The target was a Rho termination factor N-terminal domain-containing protein from Hyphomicrobiales: MSRYTVEITNGTATDAQGTIGYDPPLRTFFLQGFPHPKTDECALWFGTFLEEFLTLESIIKTARAQGYEVRGLKREMILAMLNEAGPPHPPSLGERLGIVR

The starting binder was a nanobody (VHH) of 126 residues: EVQLLESGGGLVQAGDSLRLSCAASGRTFRIHLMGWFRQAPGKEREFVAAIRWDIGLAYYADSVKGRFTISRDNAKNTVYLQMNSLKPEDTAIYYCAAIDGPRRVYYNDEDEYDYWGQGTQVTVSS

Backbone model:
């Protein structure tokens, strides 16, 4: 699982310690930010379930639709996450049907 | 503490539509995901559909894609399953299920779900 620090703004506040990454077991990009000071629960947490965001573009686009902008996403971070995700990877037919590959 | 109440099941003809509802109650319950599973006679319970509560993203089993639509009403803590073009193989007890609070989940794994309804029967005659 890769994690990189990014800046996330919701238009009125900025979290300079936001996290973006890729979750191989869930096969999703994920984005976390704006932790609650007492509970540590993030107000922003996309990419929590299986194949929720298969592409980096999709999670960034969804974040924007919900009022969040991600900044400071560097080229080496992008390349590392894409390498970890690999080529587009739908569930294999065997996984979908309960048979091995 | 948390209760899920399904409604809307019944007996219909192949090709008909039905709409299932599932209302969640519980004062401290923070819905992360709600979904539907079904169990046909003699078979294992299987995933049907799930919806991410806060943003409305929906996921479907391949067998129901294009025919079923999951939706939710945040104000009523209610999830819906619109089932169109019903087939005899859709005959099953349909269970509503919910995940409490944000966490990493396999939405299609029944063991991930914290709360379950009692189920509602859907019977599709040919």
């Amino acid at each position: 699982m890769s994690r990189y620090t990014v800046e996330i703004t919701n238009g009125t506040a900025t979290d300079a310690q936001g996290t973006i990454g890729y979750d191989p077991p869930l096969r999703t990009f994920f984005l976390q930010g704006f932790p609650h000071p007492k509970t540590d629960e993030c107000a922003l947490w996309f990419g929590t379930f299986l194949e929720e965001f298969l592409t980096l573009e999709s999670i960034i686009k969804t974040a924007r639709a919900q009022g969040y902008e991600v900044r400071g996403l560097k080229r080496e971070m992008i390349l590392a996450m894409l390498n970890e995700a690999g080529p587009p990877h739908p569930p294999s037919l065997g996984e979908r049907l309960g048979i091995v590959r | 503490e948390v209760q899920l109440l399904e409604s809307g099941g019944g007996l219909v003809q192949a090709g008909d539509s039905l709409r299932l509802s599932c209302a969640a109650s519980g004062r401290t319950f923070r819905i992360h995901l709600m979904g539907w599973f079904r169990q046909a006679p003699g078979k294992e319970r299987e995933f049907v559909a799930a919806i991410r509560w806060d943003i409305g993203l929906a996921y479907y089993a391949d067998s129901v894609k294009g025919r079923f639509t999951i939706s939710r009403d945040n104000a009523k803590n209610t999830v819906y399953l619109q089932m169109n073009s019903l087939k005899p193989e859709d005959t099953a007890i349909y269970y509503c299920a919910a995940i409490d609070g944000p966490r990493r989940v396999y939405y299609n794994d029944e063991d991930e779900y914290d709360y379950w309804g009692q189920g509602t029967q859907v019977t599709v005659s040919s």

The site centred on the target's loop from Gly47 to Phe53, flanked by Asp23, Trp45 and Phe46 in strands and Pro25, Leu26 and Gln66 in helices. All three of the binder's CDRs reached it, several of their side chains converging on the target's Phe49. Residues are numbered sequentially along each chain, without an antibody scheme.

Every structure and outcome here was computed, and none was measured. Each step made one edit to the parent sequence, meaning the best design up to that point, and was compared with it.

## Step 1: H32N

The binder's His32, in CDR1, lay against the target's Thr48 and hydrogen-bonded to it. With asparagine there, predicted binding was essentially unchanged, and the parent sequence stayed. Asn32 touched the target's Phe49 instead, while the binder's Asp109 gained a salt bridge to the target's Arg101. The gains may have offset the loss.

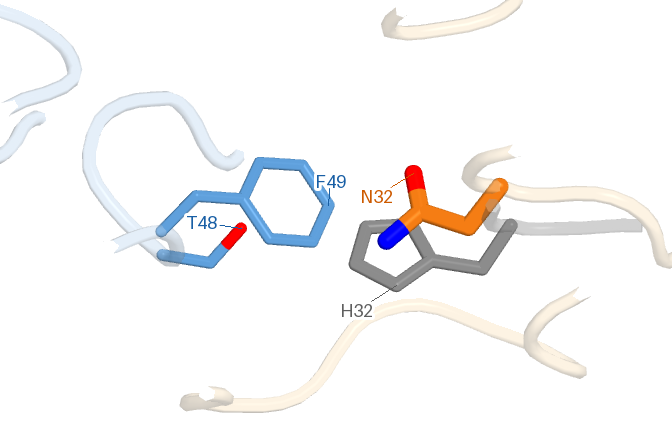
H32N near the target's Thr48 and Phe49, with the old side chain gray, the new one orange and target residues blue. These views use one predicted model apiece and draw its polar contacts as dashes; some don't hold up in repeat predictions, and the text doesn't count them.

## Step 2: R104S

Arg104, in the binder's CDR3, formed a salt bridge with the target's Asp23 and rested on Leu26. The serine variant came out behind in the prediction and was dropped. It could not be placed reliably on the target, plausibly because serine has neither the charge for the aspartate nor the reach for the leucine.

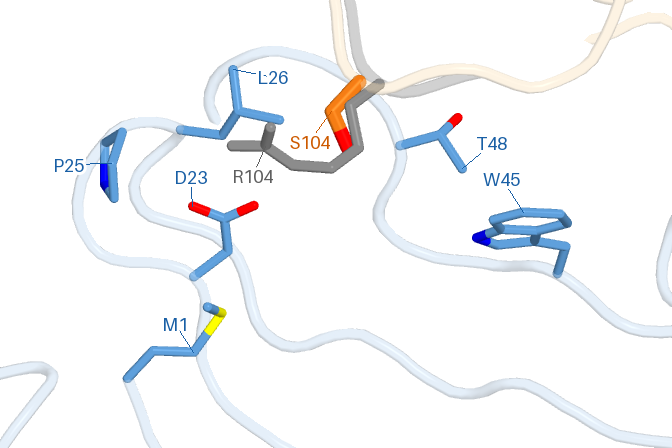
R104S with the target's Asp23, Leu26 and Trp45.

## Step 3: R52M

From CDR2, the binder's Arg52 lay against the target's Phe46 and Phe49, hydrogen-bonded to Thr48 and the Trp45 backbone, and paired with Glu52. Methionine reduced predicted binding and was not kept. The pose became uncertain. Methionine can mimic arginine's nonpolar stem, so the missing guanidinium group was the likely problem.

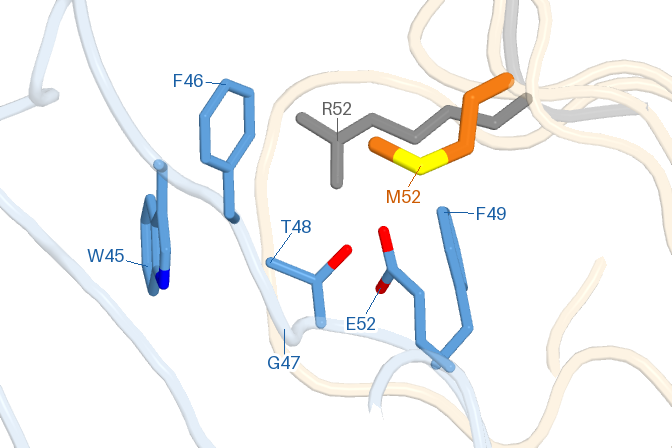
R52M among the target's Trp45, Phe46, Thr48, Phe49 and Glu52.

## Step 4: L57I

The binder's Leu57, also in CDR2, touched the target's Phe53. The isoleucine variant was expected to be a stronger binder and became the parent sequence. Ile57 met the same ring, so the contacts did not explain the gain, though branching nearer the backbone may have steadied the local shape.

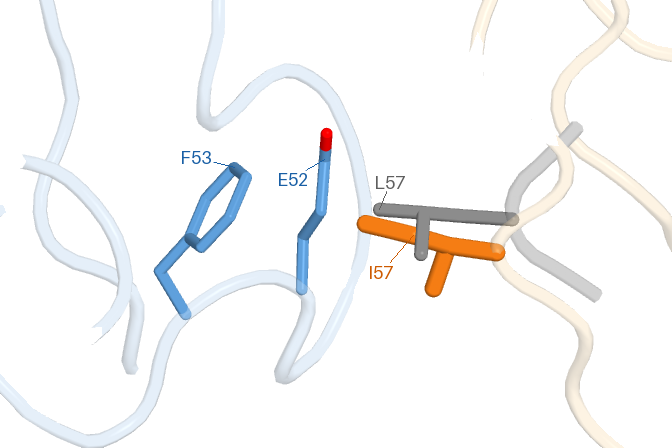
L57I beside the target's Glu52 and Phe53.

## Step 5: L33A

Leu33, in the binder's CDR1, sat against the target's Phe49. Trimming it to alanine greatly reduced predicted binding, so leucine stayed. No dependable pose emerged. A lone methyl group probably left a gap beside the ring at the heart of the site.

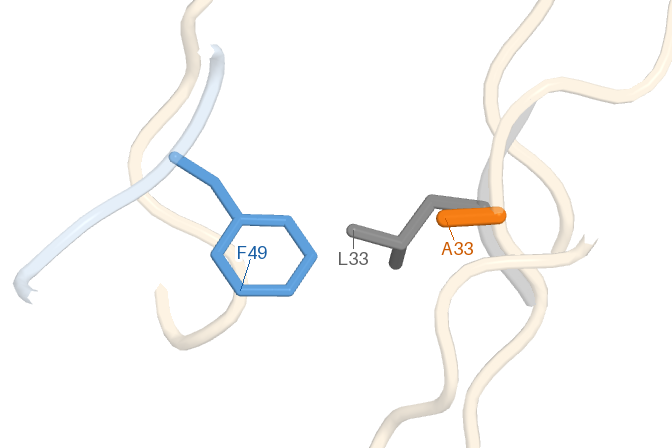
L33A and the target's Phe49, with the variant laid onto the earlier design's pose.

## Step 6: Y106R

In the parent sequence, CDR3's Tyr106 contacted the target's Leu26, Leu50 and Arg101, and hydrogen-bonded to the backbones of Pro25 and Arg101. Arginine came out far behind in the prediction and was discarded. Its complex was too uncertain to read, but a flexible cation would seem ill suited to a spot lined by leucines and another arginine.

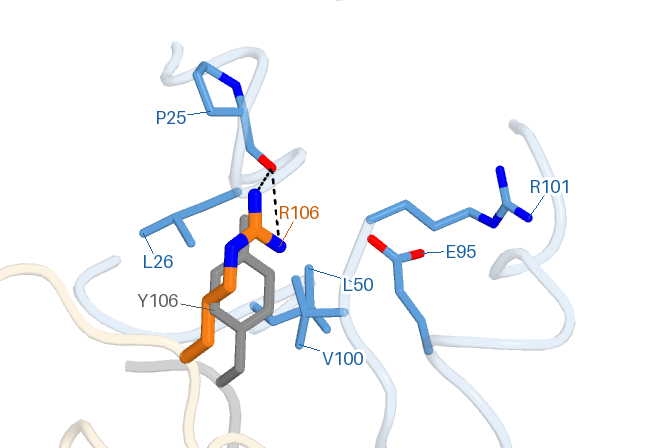
Y106R near the target's Pro25, Leu26, Leu50 and Arg101.

## Step 7: Y106G

This edit removed the same binder tyrosine's side chain from its place by the target's Leu26, Leu50 and Arg101. The result was expected to be a much weaker binder and was set aside. It had no well-defined pose. Glycine offers no side-chain packing and may also have loosened CDR3.

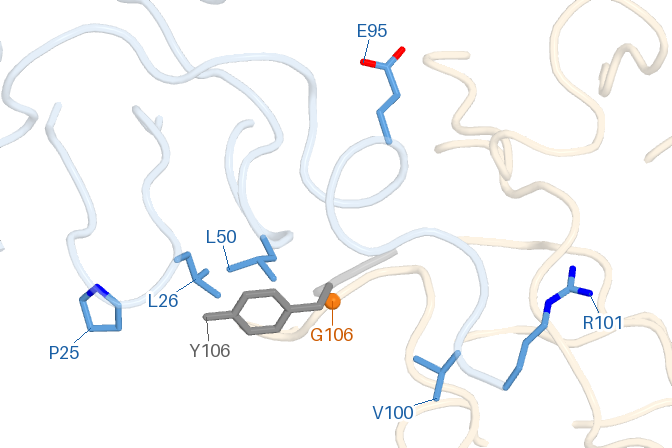
Y106G with the target's Leu26, Leu50 and Arg101.

## Step 8: R104H

The binder's Arg104 now touched the target's Met1 and Trp45 as well as Leu26, and still paired with Asp23. Predicted binding fell sharply with histidine, and the parent sequence stood. The variant's placement was unreliable. Being shorter and mostly uncharged at neutral pH, histidine probably could not replace the salt bridge.

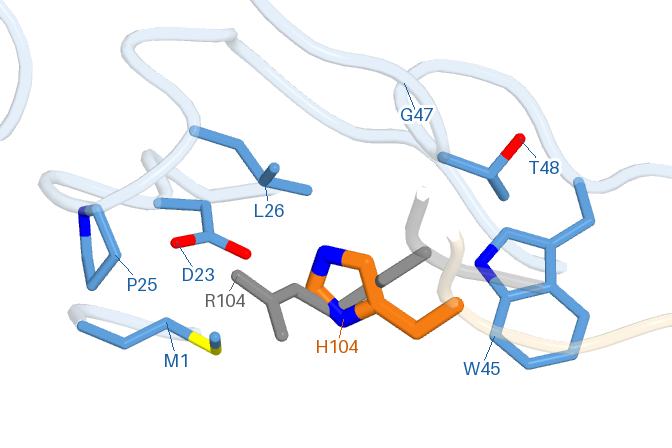
R104H among the target's Met1, Asp23, Leu26 and Trp45.

## Step 9: Y106L

Leucine took the place of the binder's Tyr106, which combined packing against the target's leucines with hydrogen bonds to its backbone. This variant finished far behind in the prediction and was not kept. It too lacked a trustworthy pose, suggesting that nonpolar bulk alone could not substitute for a flat ring tipped with a hydroxyl.

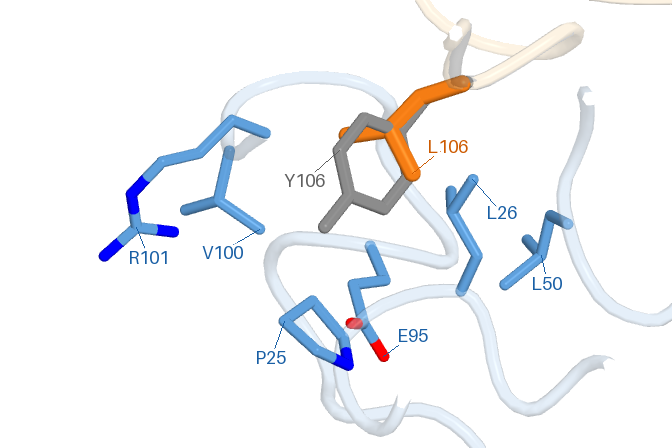
Y106L near the target's Pro25, Leu26, Leu50 and Arg101, with the variant laid onto the earlier design's pose.

## Step 10: R103N

Arg103, in the binder's CDR3, only grazed the target's Trp45 and Thr48. Asparagine greatly reduced predicted binding, and arginine was retained. No convincing complex formed. Such light contacts did not account for the loss; the arginine may have supported the loop's shape or complemented the site's acidic residues.

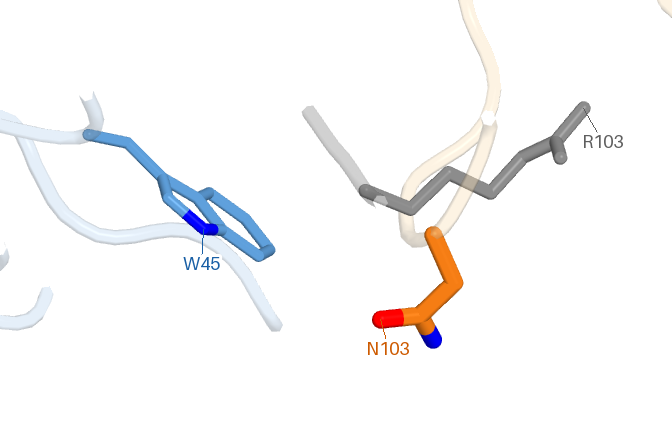
R103N beside the target's Trp45.

## Step 11: R30G

The binder's Arg30, in CDR1, made a salt bridge with the target's Glu41. The glycine variant was expected to be a weaker binder and was dropped. Gly30 made no consistent contact with the target, so the lost charge pair, perhaps with added loop flexibility, was the likely cost.

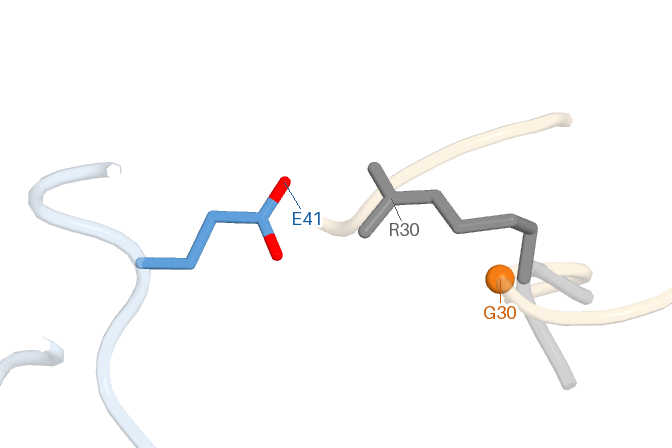
R30G and the target's Glu41.

## Step 12: P102Y

Pro102, in the binder's CDR3, rested against the target's Trp45. Tyrosine left the design far behind in the prediction, so proline stayed. The binding mode could not be established. The edit both freed a constrained backbone and added a large ring, either of which could have upset the loop.

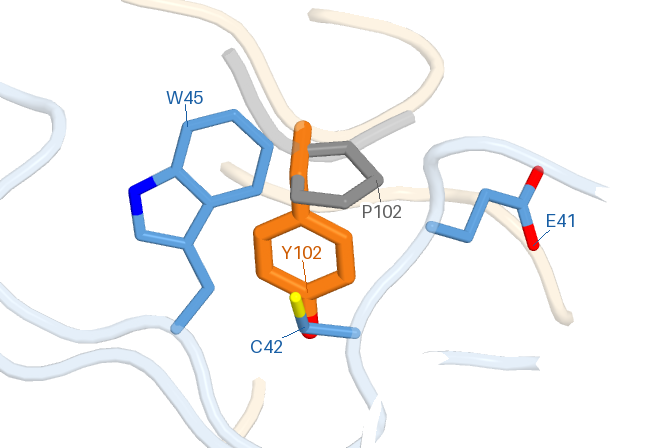
P102Y near the target's Glu41, Cys42 and Trp45.

## Step 13: Y59H

In the parent sequence, CDR2's Tyr59 lay against the target's Phe49 and Glu52. Histidine improved predicted binding and was carried forward alongside L57I. His59 touched Phe49 and Glu51 and hydrogen-bonded to the Glu51 backbone, while the binder's Ile57 gained contact with Phe49 and Glu52. The smaller ring may have let CDR2 settle closer to this loop. That apparently outweighed losses in CDR3, where Tyr106 left the target's Arg101 and Asn108 lost its hydrogen bond to the target's Glu95 backbone.

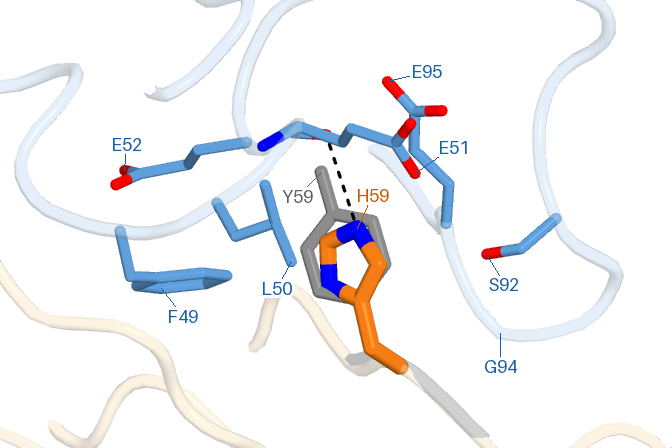
Y59H by the target's Phe49, Glu51 and Glu52, with the old binder laid onto the new pose.

## Step 14: Y106N

The binder's Tyr106 now leaned on the target's Leu26 and Leu50. Changing it to asparagine reduced predicted binding, and the edit was not adopted. Asn106 merely brushed the target's Leu50 and Val100. A small amide can form hydrogen bonds, but it apparently could not cover the surface that the ring had.

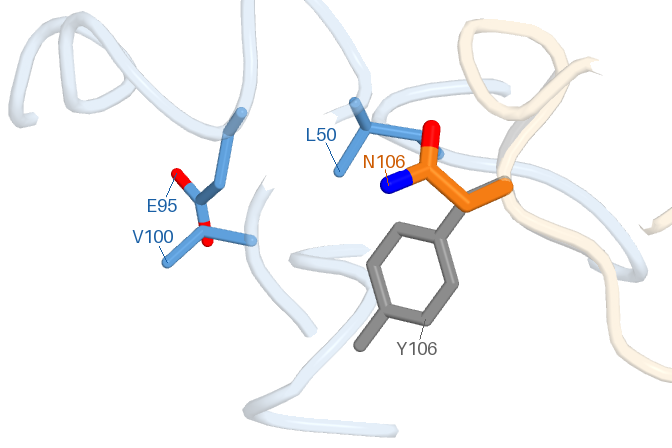
Y106N near the target's Leu50, Glu95 and Val100, with the old binder laid onto the new pose.

## Step 15: I55L

Ile55, in the binder's CDR2, contacted the target's Phe46 and Gln66. Leucine came out about level in the prediction, leaving the parent sequence in place. Leu55 kept those neighbours and reached Thr62, and the binder's Arg52 added packing against the target's Glu52. Either isomer seemed to suit this patch, and the extra contacts brought no evident benefit.

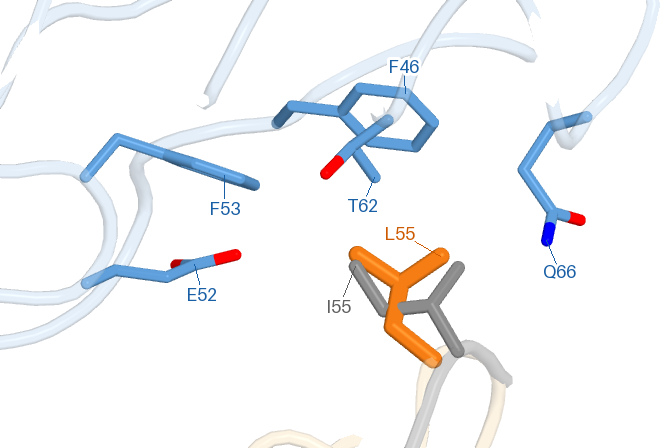
I55L with the target's Phe46, Thr62 and Gln66.

## Step 16: R52L

The binder's Arg52 still lay along the target's Phe46 and Phe49, with polar links to the Trp45 backbone, Thr48 and Glu52. With leucine, the design was expected to be a far weaker binder and went no further. Its pose was unresolved. As with methionine, a nonpolar side chain presumably left the polar partners unsatisfied.

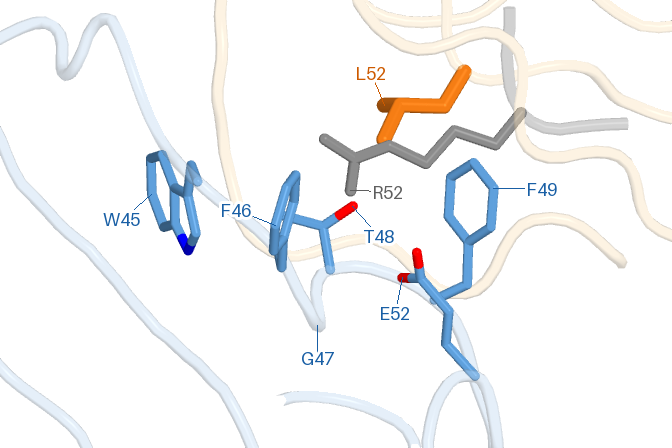
R52L among the target's Trp45, Phe46, Thr48, Phe49 and Glu52.

## Step 17: V105Y

Val105, in the binder's CDR3, touched the target's Phe49 and made backbone-to-backbone hydrogen bonds with Thr48 and Leu50. Predicted binding was much reduced by tyrosine, so valine remained. Tyr105 met Leu26 and kept the Leu50 bond but lost Thr48 and Phe49. Elsewhere in the binder, His32 left Thr48, Ile57 left Phe49 and His59 lost its bond to Glu51, although Ile55 gained the target's Phe53 and Thr62. The bulky ring seems to have shifted the binder's seating on the central loop.

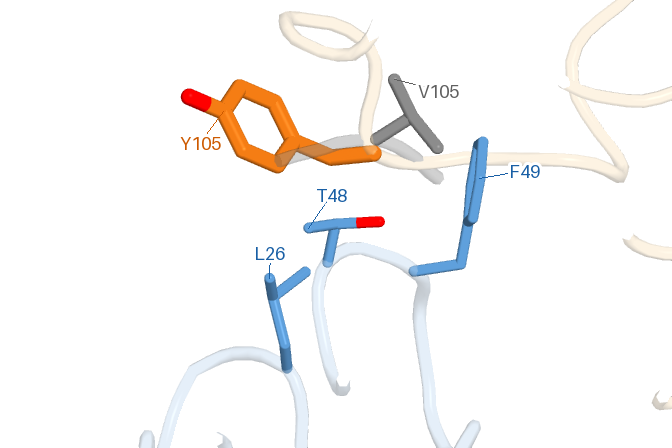
V105Y beside the target's Leu26, Thr48 and Phe49.

## Step 18: Y107Q

The binder's Tyr107, in CDR3, lay over the target's Phe49 and Leu50. Glutamine came out far ahead in the prediction and joined the parent sequence. Gln107 kept both contacts and added a hydrogen bond to the Leu50 backbone. The binder's Tyr106 regained the target's Arg101, including a backbone hydrogen bond, and Asn108 again bonded to the target's Glu95 backbone.

In exchange, the binder's His59 and Val105 lost their bonds to Glu51 and Leu50 respectively, and Pro102 left Trp45. The slimmer side chain probably let CDR3 reseat toward the target's C-terminal end while gripping the central loop with its amide.

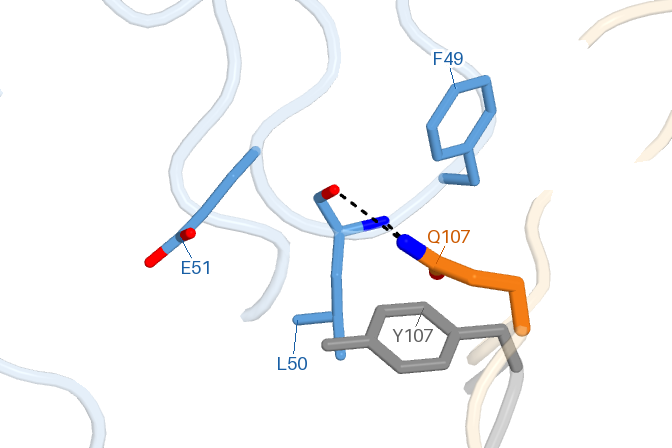
Y107Q with the target's Phe49, Leu50 and Glu51.

## Step 19: R104H

Histidine was tried again in the new parent sequence, where the binder's Arg104 still paired with the target's Asp23 and touched Met1, Leu26 and Trp45. Predicted binding was greatly reduced, and arginine stayed. His104 contacted Leu26, Trp45 and Thr48 but made no salt bridge. The binder's Pro102 returned to Trp45, while Tyr106 and Asn108 lost their holds on the target's Arg101 and Glu95. The pairing with Asp23 may therefore have helped position the rest of CDR3.

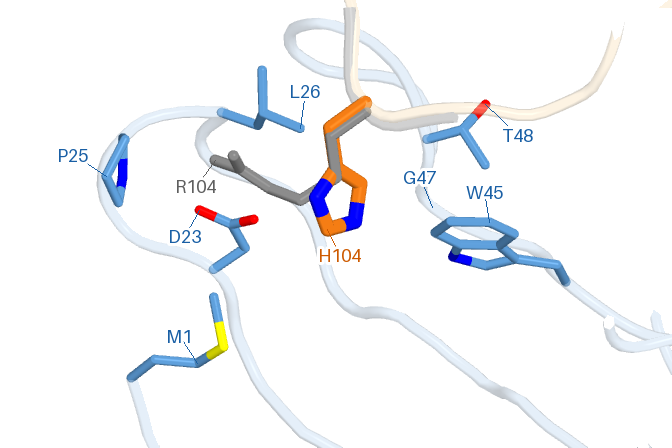
R104H near the target's Asp23, Leu26, Trp45 and Thr48.

## The final design and what the target wants

The best design carried L57I+Y59H+Y107Q: EVQLLESGGGLVQAGDSLRLSCAASGRTFRIHLMGWFRQAPGKEREFVAAIRWDIGIAHYADSVKGRFTISRDNAKNTVYLQMNSLKPEDTAIYYCAAIDGPRRVYQNDEDEYDYWGQGTQVTVSS

It was expected to be a much stronger binder than the starting nanobody, and its interface was modelled with confidence.

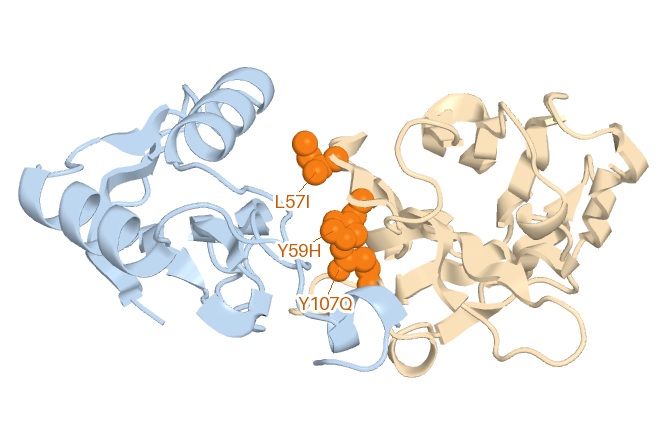
The whole final complex, with the target pale blue, the binder pale orange and the side chains that differ from the start as orange spheres.

The predictions favor a binder that encloses the target's Phe49 with modestly sized side chains: leucine at binder position 33, isoleucine at 57, valine at 105 and glutamine at 107, whose amide can reach the target's Leu50 backbone. Histidine is preferred to tyrosine at 59, beside the target's Glu51.

They also favor arginine at binder positions 52 and 104, where a long stem meets nonpolar surface and a charged tip pairs with the target's Glu52 or Asp23. Position 106 wants tyrosine against the target's Leu26, Leu50 and Arg101; that arginine also paired with the binder's Asp109 and Glu112 in the final model. Pro102, Arg103 and Arg30 are worth keeping in the binder, although neither of those arginines appeared in the final interface. Position 32 tolerates asparagine, and 55 leucine.

The edits to avoid, as far as these predictions go, are those that strip the charge from 52 or 104, shrink 33, replace the ring at 106, or crowd a large aromatic into 102 or 105.